# Mutating a nanobody against ribosomal protein bS6

Target, small ribosomal subunit protein bS6 from an unclassified Spirochaetota bacterium: MRAYEAVLIFRPEGDLLAGGREFVKTLFSGGGCKVLKEEDMGDRLLAYAVKKSKRGFYVFYELEAEPESIHAMDKALKLRNEILKYLFIRKEE

Starting nanobody (VHH): QVQLQESGGGLVQPGGSLRLSCAASGTDIEESIMGWYRQAPGKERELVASIISPTKANYAESVEGRFTISRDNVKNTLYLQMNSLKPEDTAMYYCRDITNLSWGQGTQVTVSS

The predicted pose of the binder on its target:
């Protein structure tokens, strides 16, 4: 287990936001992640449009996960239209 | 289109064993997070086990040490070895491609004396 920070940017439209958040919850559970913190940072204007959206809903996470889980979840997140962008940063070391 | 077909369920006595299989098509299970879920009568569907990588699996506390998830990438098939079965394990068991959000149709496991 390693500590990570993550920022995920969702499509901000109601059903897409709800679907995206549900997908991430399912993914973190199936990936064996411990979610230590989840903080809604809110709907924000993007510096440039991403997947035809000019706005995104930002959520910050602190996670404990195996590095292999981060890799597998990265692959899964790339497939989802509900997710505009994401970044995982390993904390420490 | 992802298709998942479970098999191997049945009636078994307490303390017995079963091996569930999930044959997949339309997806490469090696590239996905795969899992087994179960739903007992009157309860919500719950994650039982997931396989993340060739060396990493995750288990629900209630089945840890008794169940083993595995896969055969050549046959594109997911397995669940269930040992020391208890009446509480009675449920419909579902295979899931978590990455692609696809469900199988389920296979019934009944543990009864």
């Amino acid at each position: 287990m390693r500590a990570y920070e993550a920022v995920l940017i969702f499509r901000p439209e109601g059903d897409l936001l709800a679907g995206g958040r549900e997908f991430v919850k399912t993914l973190f559970s199936g990936g064996g992640c411990k979610v230590l913190k989840e903080e809604d940072m809110g709907d924000r204007l993007l510096a440039y449009a991403v997947k035809k959206s000019k706005r995104g809903f930002y959520v910050f996470y602190e996670l404990e996960a195996e590095p292999e889980s981060i890799h597998a979840m990265d692959k899964a997140l790339k497939l989802r239209n509900e997710i505009l962008k994401y970044l995982f940063i390993r904390k420490e070391e | 289109q992802v298709q998942l077909q479970e098999s191997g369920g049945g009636l078994v006595q307490p303390g017995g064993s079963l091996r569930l299989s999930c044959a997949a098509s339309g997806t490469d299970i090696e590239e996905s997070i795969m899992g087994w879920y179960r739903q007992a009568p009157g309860k919500e569907r719950e994650l039982v086990a997931s396989i993340i990588s060739p060396t990493k699996a995750n288990y629900a506390e209630s089945v840890e040490g008794r169940f083993t998830i595995s896969r055969d990438n050549v046959k594109n098939t997911l397995y669940l070895q269930m040992n020391s079965l208890k009446p509480e394990d009675t449920a419909m068991y579902y295979c899931r491609d978590i990455t692609n959000l696809s469900w199988g149709q389920g296979t019934q496991v009944t543990v009864s004396s």

The site is mostly helical. One stretch of the target presents Phe23, Thr26, Leu27, Ser29, Gly30 and Gly31, followed by Gly32 in a loop. Another runs from the loop residue Glu66 through Glu68, Ser69, Ala72, Lys75 and Ala76 to Leu79 and Arg80. All three of the binder's CDR loops reach this surface. Residues are numbered sequentially along each chain, not by an antibody scheme.

Every structure and binding effect here comes from computation, not experiment. Each round mutates the parent sequence, meaning the best design so far, and is compared with it.

## Round 1: E31D

Suppose E31D is introduced into the binder. What happens to its binding?

Prediction: Probably little change. In CDR1, Glu31 forms a salt bridge with the target's Lys75. Aspartate keeps the charge but is one carbon shorter and only grazes that lysine, which suggests the bridge contributes little. The parent sequence keeps Glu31.

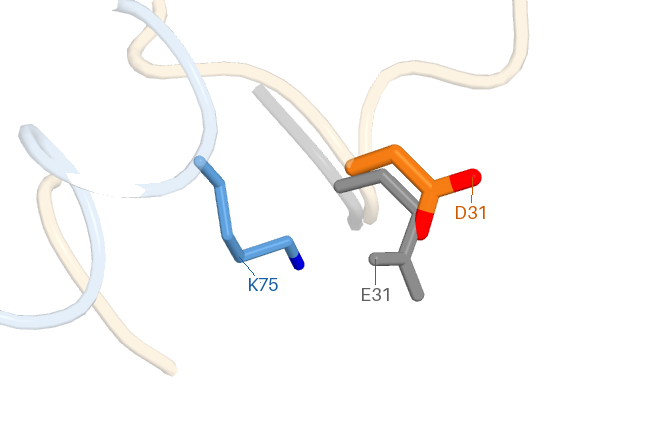
E31D beside the target's Lys75, with the old side chain gray, the new one orange and target residues blue. These views use one predicted model apiece and draw its polar contacts as dashes; some don't hold up in repeat predictions, and the text doesn't count them.

## Round 2: N58G

Does the N58G variant gain or lose affinity for the target?

Prediction: It loses affinity. Asn58 in CDR2 rests against the target's Gly32, whereas glycine makes no lasting contact. Removing the side chain probably costs that packing and may loosen the binder's backbone. Asn58 stays.

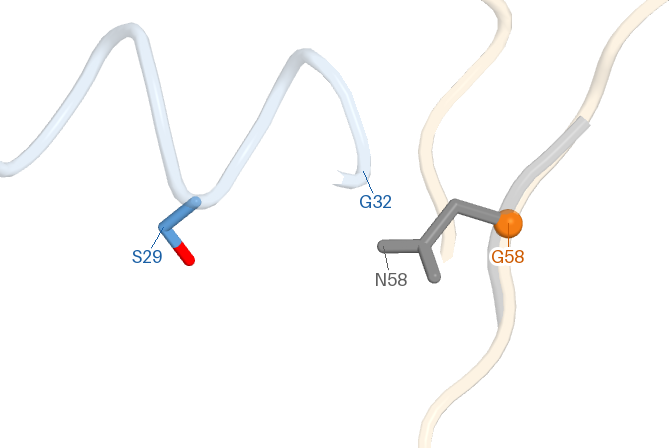
N58G with the target's Ser29 and Gly32.

## Round 3: I33W

Does the binder bind the target better with I33W?

Prediction: No, far worse. Ile33 in CDR1 packs against the target's Ala72. With tryptophan, the complex has no reliable modelled arrangement, so new contacts cannot be read. Plausibly the large indole cannot fit where the binder sits close to the helix. Ile33 is retained.

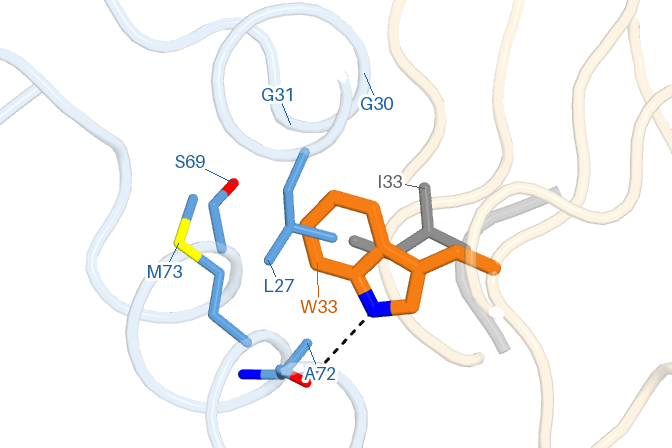
I33W with nearby target residues, including Leu27, Ala72 and Met73.

## Round 4: E31Q

What would happen to binding if the binder carried E31Q?

Prediction: It would likely stay about the same. Neutral glutamine replaces the salt bridge to the target's Lys75 with a hydrogen bond. Together with E31D, this suggests that neither the charge nor the full reach of glutamate is essential. The parent sequence is unchanged.

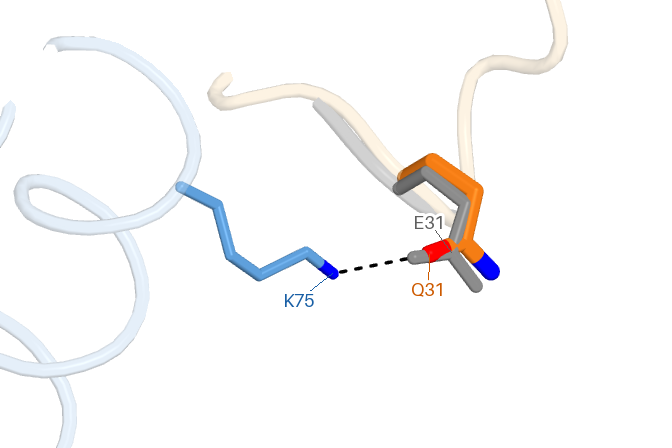
E31Q with the target's Lys75.

## Round 5: I98W

Tell me whether the I98W variant gains or loses affinity.

Prediction: It loses a great deal. Ile98 in CDR3 makes a hydrophobic contact with the target's Leu27. Tryptophan is hydrophobic too, but the variant cannot be placed on the target with confidence, so size and shape seem to matter here. Ile98 stays.

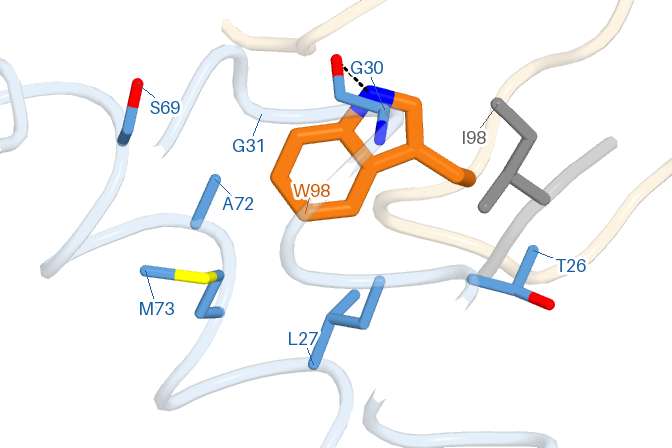
I98W with surrounding target residues, including Thr26, Leu27 and Met73.

## Round 6: L101I

Is binding any better with L101I?

Prediction: No, about the same. Leu101 in CDR3 lies against the target's Phe23, and so does isoleucine. Moving the branch of the side chain apparently preserves the nonpolar contact without adding to it. Leu101 remains for this round.

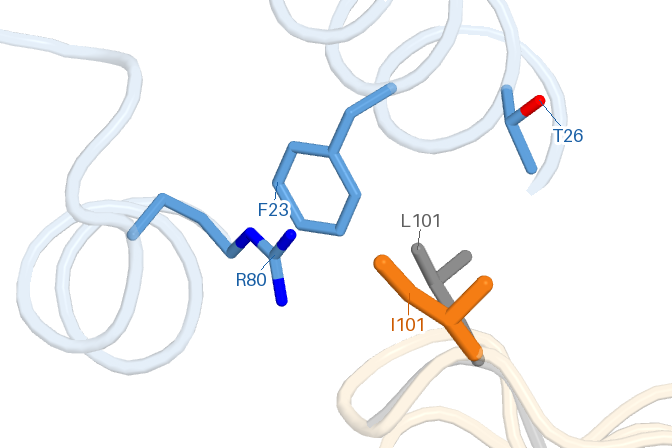
L101I with the target's Phe23, Thr26 and Arg80.

## Round 7: I52Q

Suppose the binder receives I52Q. How does its binding respond?

Prediction: It probably weakens. Ile52 in CDR2 packs against the target's Gly31 and Ser69. Glutamine still touches Gly31 and hydrogen-bonds to the backbone of Gly30 and Gly31, but leaves Ser69. Those bonds may not repay the lost packing and the cost of taking an amide out of water. Ile52 is kept.

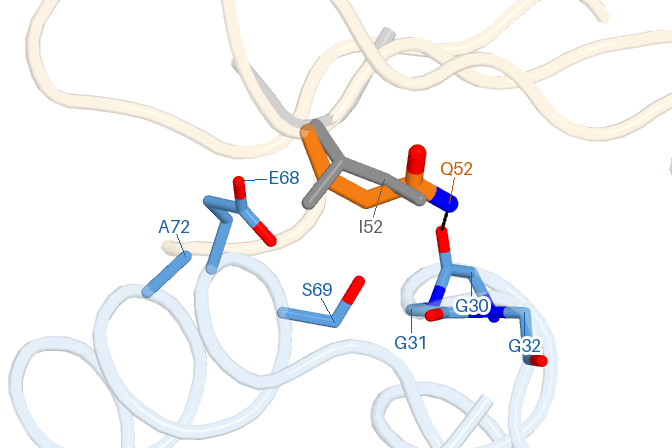
I52Q with nearby target residues, including Gly30, Gly31 and Ser69.

## Round 8: L101M

Does L101M raise or lower affinity for the target?

Prediction: It raises affinity. Methionine keeps leucine's contact with the target's Phe23 and also reaches Thr26. Its longer, unbranched chain probably follows the helix surface better than either leucine or isoleucine. Met101 enters the parent sequence.

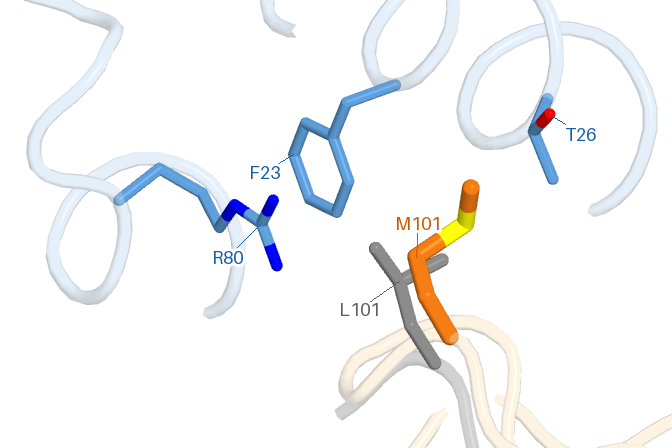
L101M with the target's Phe23, Thr26 and Arg80.

## Round 9: N58K

Does the binder hold the target more tightly with N58K?

Prediction: No, less tightly. Like asparagine, lysine packs against the target's Gly32, and it adds a hydrogen bond to the backbone of Ser29. The contacts alone do not explain the loss, though restraining a long, charged side chain may be costly. Asn58 stays.

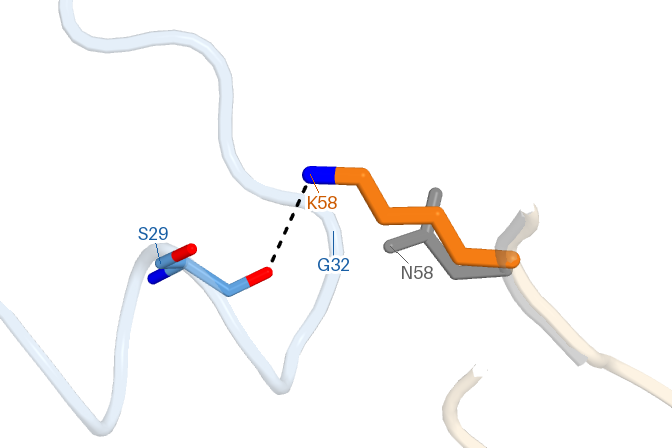
N58K with the target's Ser29 and Gly32.

## Round 10: A57M

Suppose A57M is introduced. What happens to binding?

Prediction: It likely improves. Neither alanine nor methionine at this CDR2 position touches the target consistently, so contacts do not account for the gain. An indirect effect on the loop, whose neighboring residues do meet the target, is possible. Met57 joins Met101 in the parent sequence.

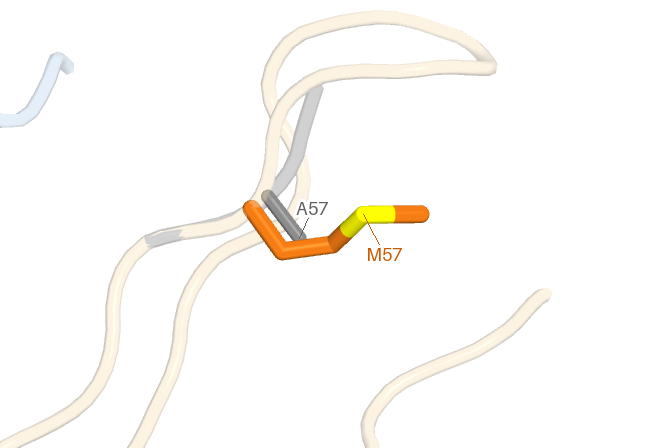
A57M, with no target residue near enough to be drawn.

## Round 11: I33R

Tell me whether affinity rises or falls with I33R.

Prediction: It falls sharply. In the current parent sequence, Ile33 packs against the target's Gly30 as well as Ala72. Arginine, like tryptophan, leaves the binding arrangement uncertain. Both are larger than isoleucine, suggesting limited room, and arginine would also bring charge into a nonpolar contact. Ile33 is retained.

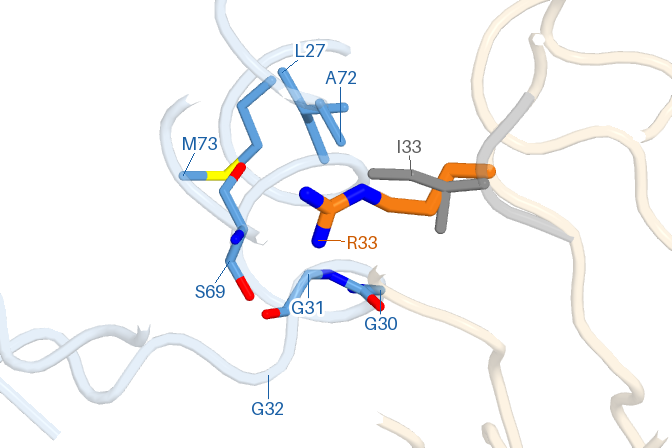
I33R laid onto the earlier design's pose, near target residues including Gly30, Ala72 and Met73.

## Round 12: N100D

Does the binder bind better with N100D?

Prediction: No, about the same. Asn100 in CDR3 has no persistent contact with the target, and aspartate only brushes the target's Arg80. Opposite charges attract, but such a glancing encounter probably offers little. The mutation is not carried forward.

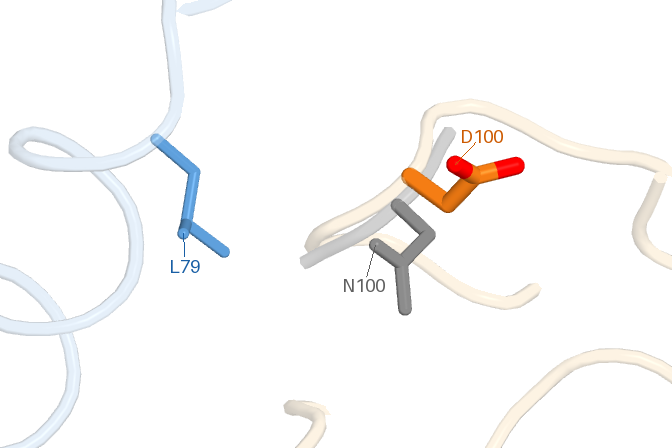
N100D with the target's Leu79.

## Round 13: N58S

What would N58S do to binding?

Prediction: Probably very little. Serine touches the target's Gly32 only lightly, yet does about as well as asparagine. Given the glycine and lysine results, a small polar side chain seems to suit this position, and close packing on Gly32 may be secondary. Asn58 stays.

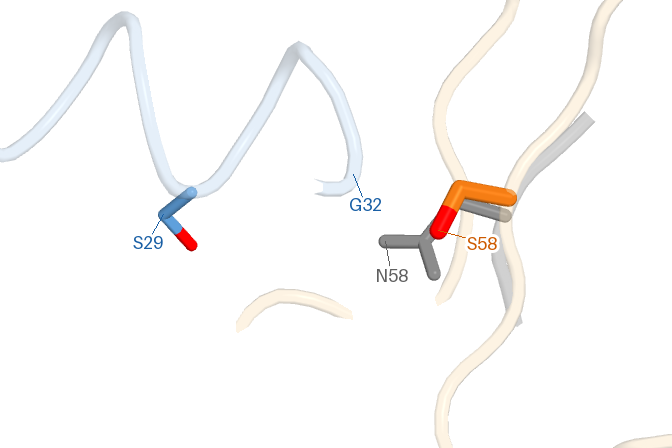
N58S with the target's Ser29 and Gly32.

## Round 14: I98Y

Does the I98Y variant gain or lose affinity?

Prediction: It loses much of its affinity. Ile98 now packs against the target's Thr26 and Leu27. Tyrosine keeps both and adds Gly30. Elsewhere, the binder's Met101 picks up the target's Leu27, while the binder's Thr99 loses the target's Ala76. The ring may be shifting CDR3 into a poorer fit despite the added contacts. Ile98 is kept.

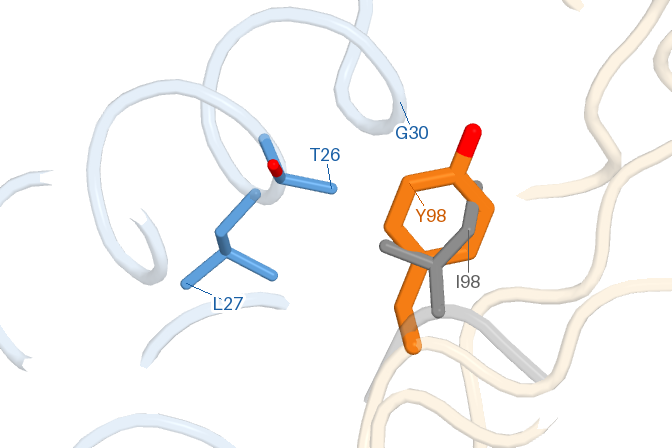
I98Y with the target's Thr26, Leu27 and Gly30.

## Round 15: I98F

Is the target bound better with I98F?

Prediction: No, far worse. Phenylalanine touches the target's Thr26 and Gly30 but gives up isoleucine's contact with Leu27. Since tryptophan and tyrosine also fare badly, aromatic bulk is a likelier cause than tyrosine's hydroxyl or any single lost contact. Ile98 remains.

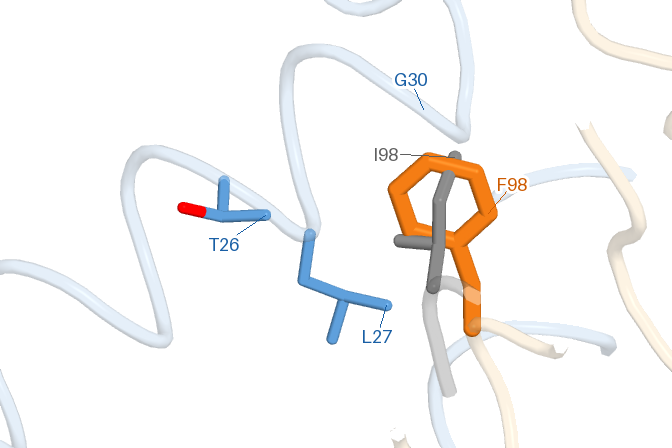
I98F with the target's Thr26, Leu27 and Gly30.

## Round 16: N58K

Suppose N58K is introduced now that the parent sequence carries Met57. What happens to binding?

Prediction: It probably weakens again. Lysine still hydrogen-bonds to the backbone of the target's Ser29, and this time loses asparagine's packing on Gly32. Lysine fares worse with or without that packing, which points to its length or charge. Asn58 stays.

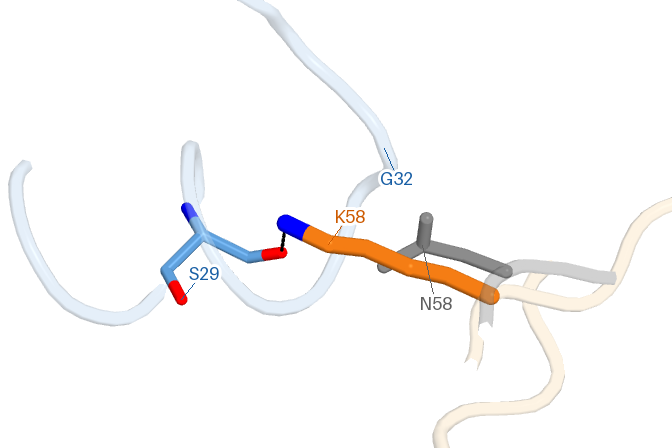
N58K with the target's Ser29 and Gly32.

## Round 17: K56L

Tell me whether the K56L variant gains or loses affinity.

Prediction: It gains affinity. Lys56 in CDR2 forms a salt bridge with the target's Glu66 in the starting design, but in the current parent sequence it merely packs against that residue. Leucine packs against Glu66, Glu68 and Ser69. Even glutamates have nonpolar stems, and covering these probably pays better than keeping a flexible positive charge nearby. Leu56 is carried forward.

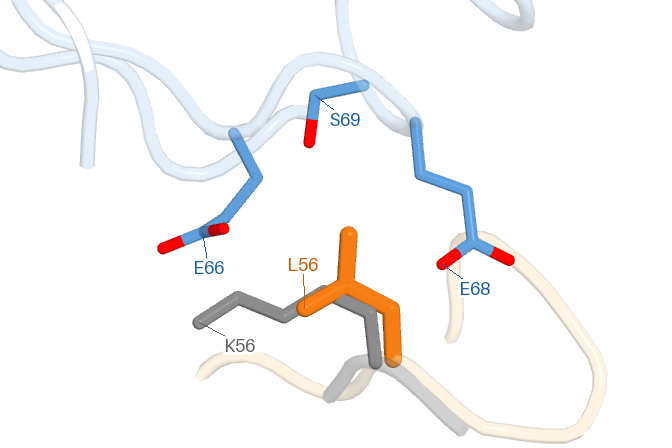
K56L with the target's Glu66, Glu68 and Ser69.

## The resulting design

The best design combines L101M, A57M and K56L: QVQLQESGGGLVQPGGSLRLSCAASGTDIEESIMGWYRQAPGKERELVASIISPTLMNYAESVEGRFTISRDNVKNTLYLQMNSLKPEDTAMYYCRDITNMSWGQGTQVTVSS

It is predicted to bind far better than the starting nanobody, and its modelled interface is confident. The binder's Ser53 and Thr55, though never mutated, now both hydrogen-bond to the target's Glu68.

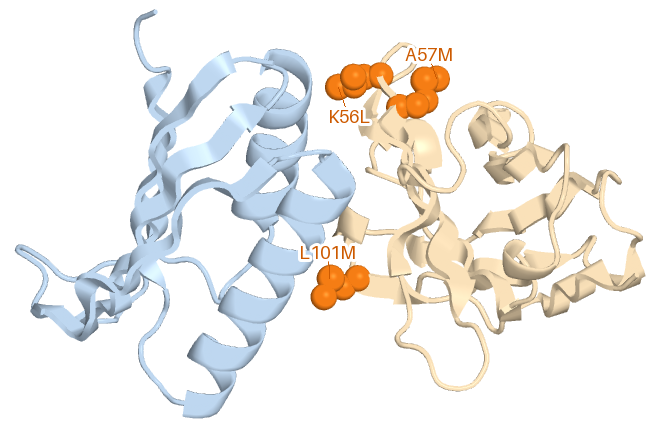
The whole final complex, with the target pale blue, the binder pale orange and the side chains that differ from the start as orange spheres.

## What this target wants from a binder

The predictions favor compact aliphatic side chains against the helices. The binder's Ile33 meets the target's Gly30 and Ala72, Ile52 meets Gly31 and Ser69, and Ile98 meets Thr26 and Leu27. The largest predicted losses come from aromatic rings at 98 and from tryptophan or arginine at 33. Glutamine at 52 is also disfavored, despite its hydrogen bonds.

Broader nonpolar coverage is favored at two binder positions: methionine at 101, over the target's Phe23 and Thr26, and leucine at 56, over Glu66, Glu68 and Ser69. Methionine at 57 is also preferred, for reasons the contacts leave open.

At binder position 58, the predictions favor asparagine or serine over glycine or lysine. Position 31 accepts glutamate, aspartate or glutamine, and 100 accepts asparagine or aspartate. The binder's Ser50 bonds to the backbone of the target's Gly30, and its Thr99 rests on Ala76, but neither is varied here. Overall, the predictions favor well-fitted nonpolar packing over added charges or hydrogen bonds.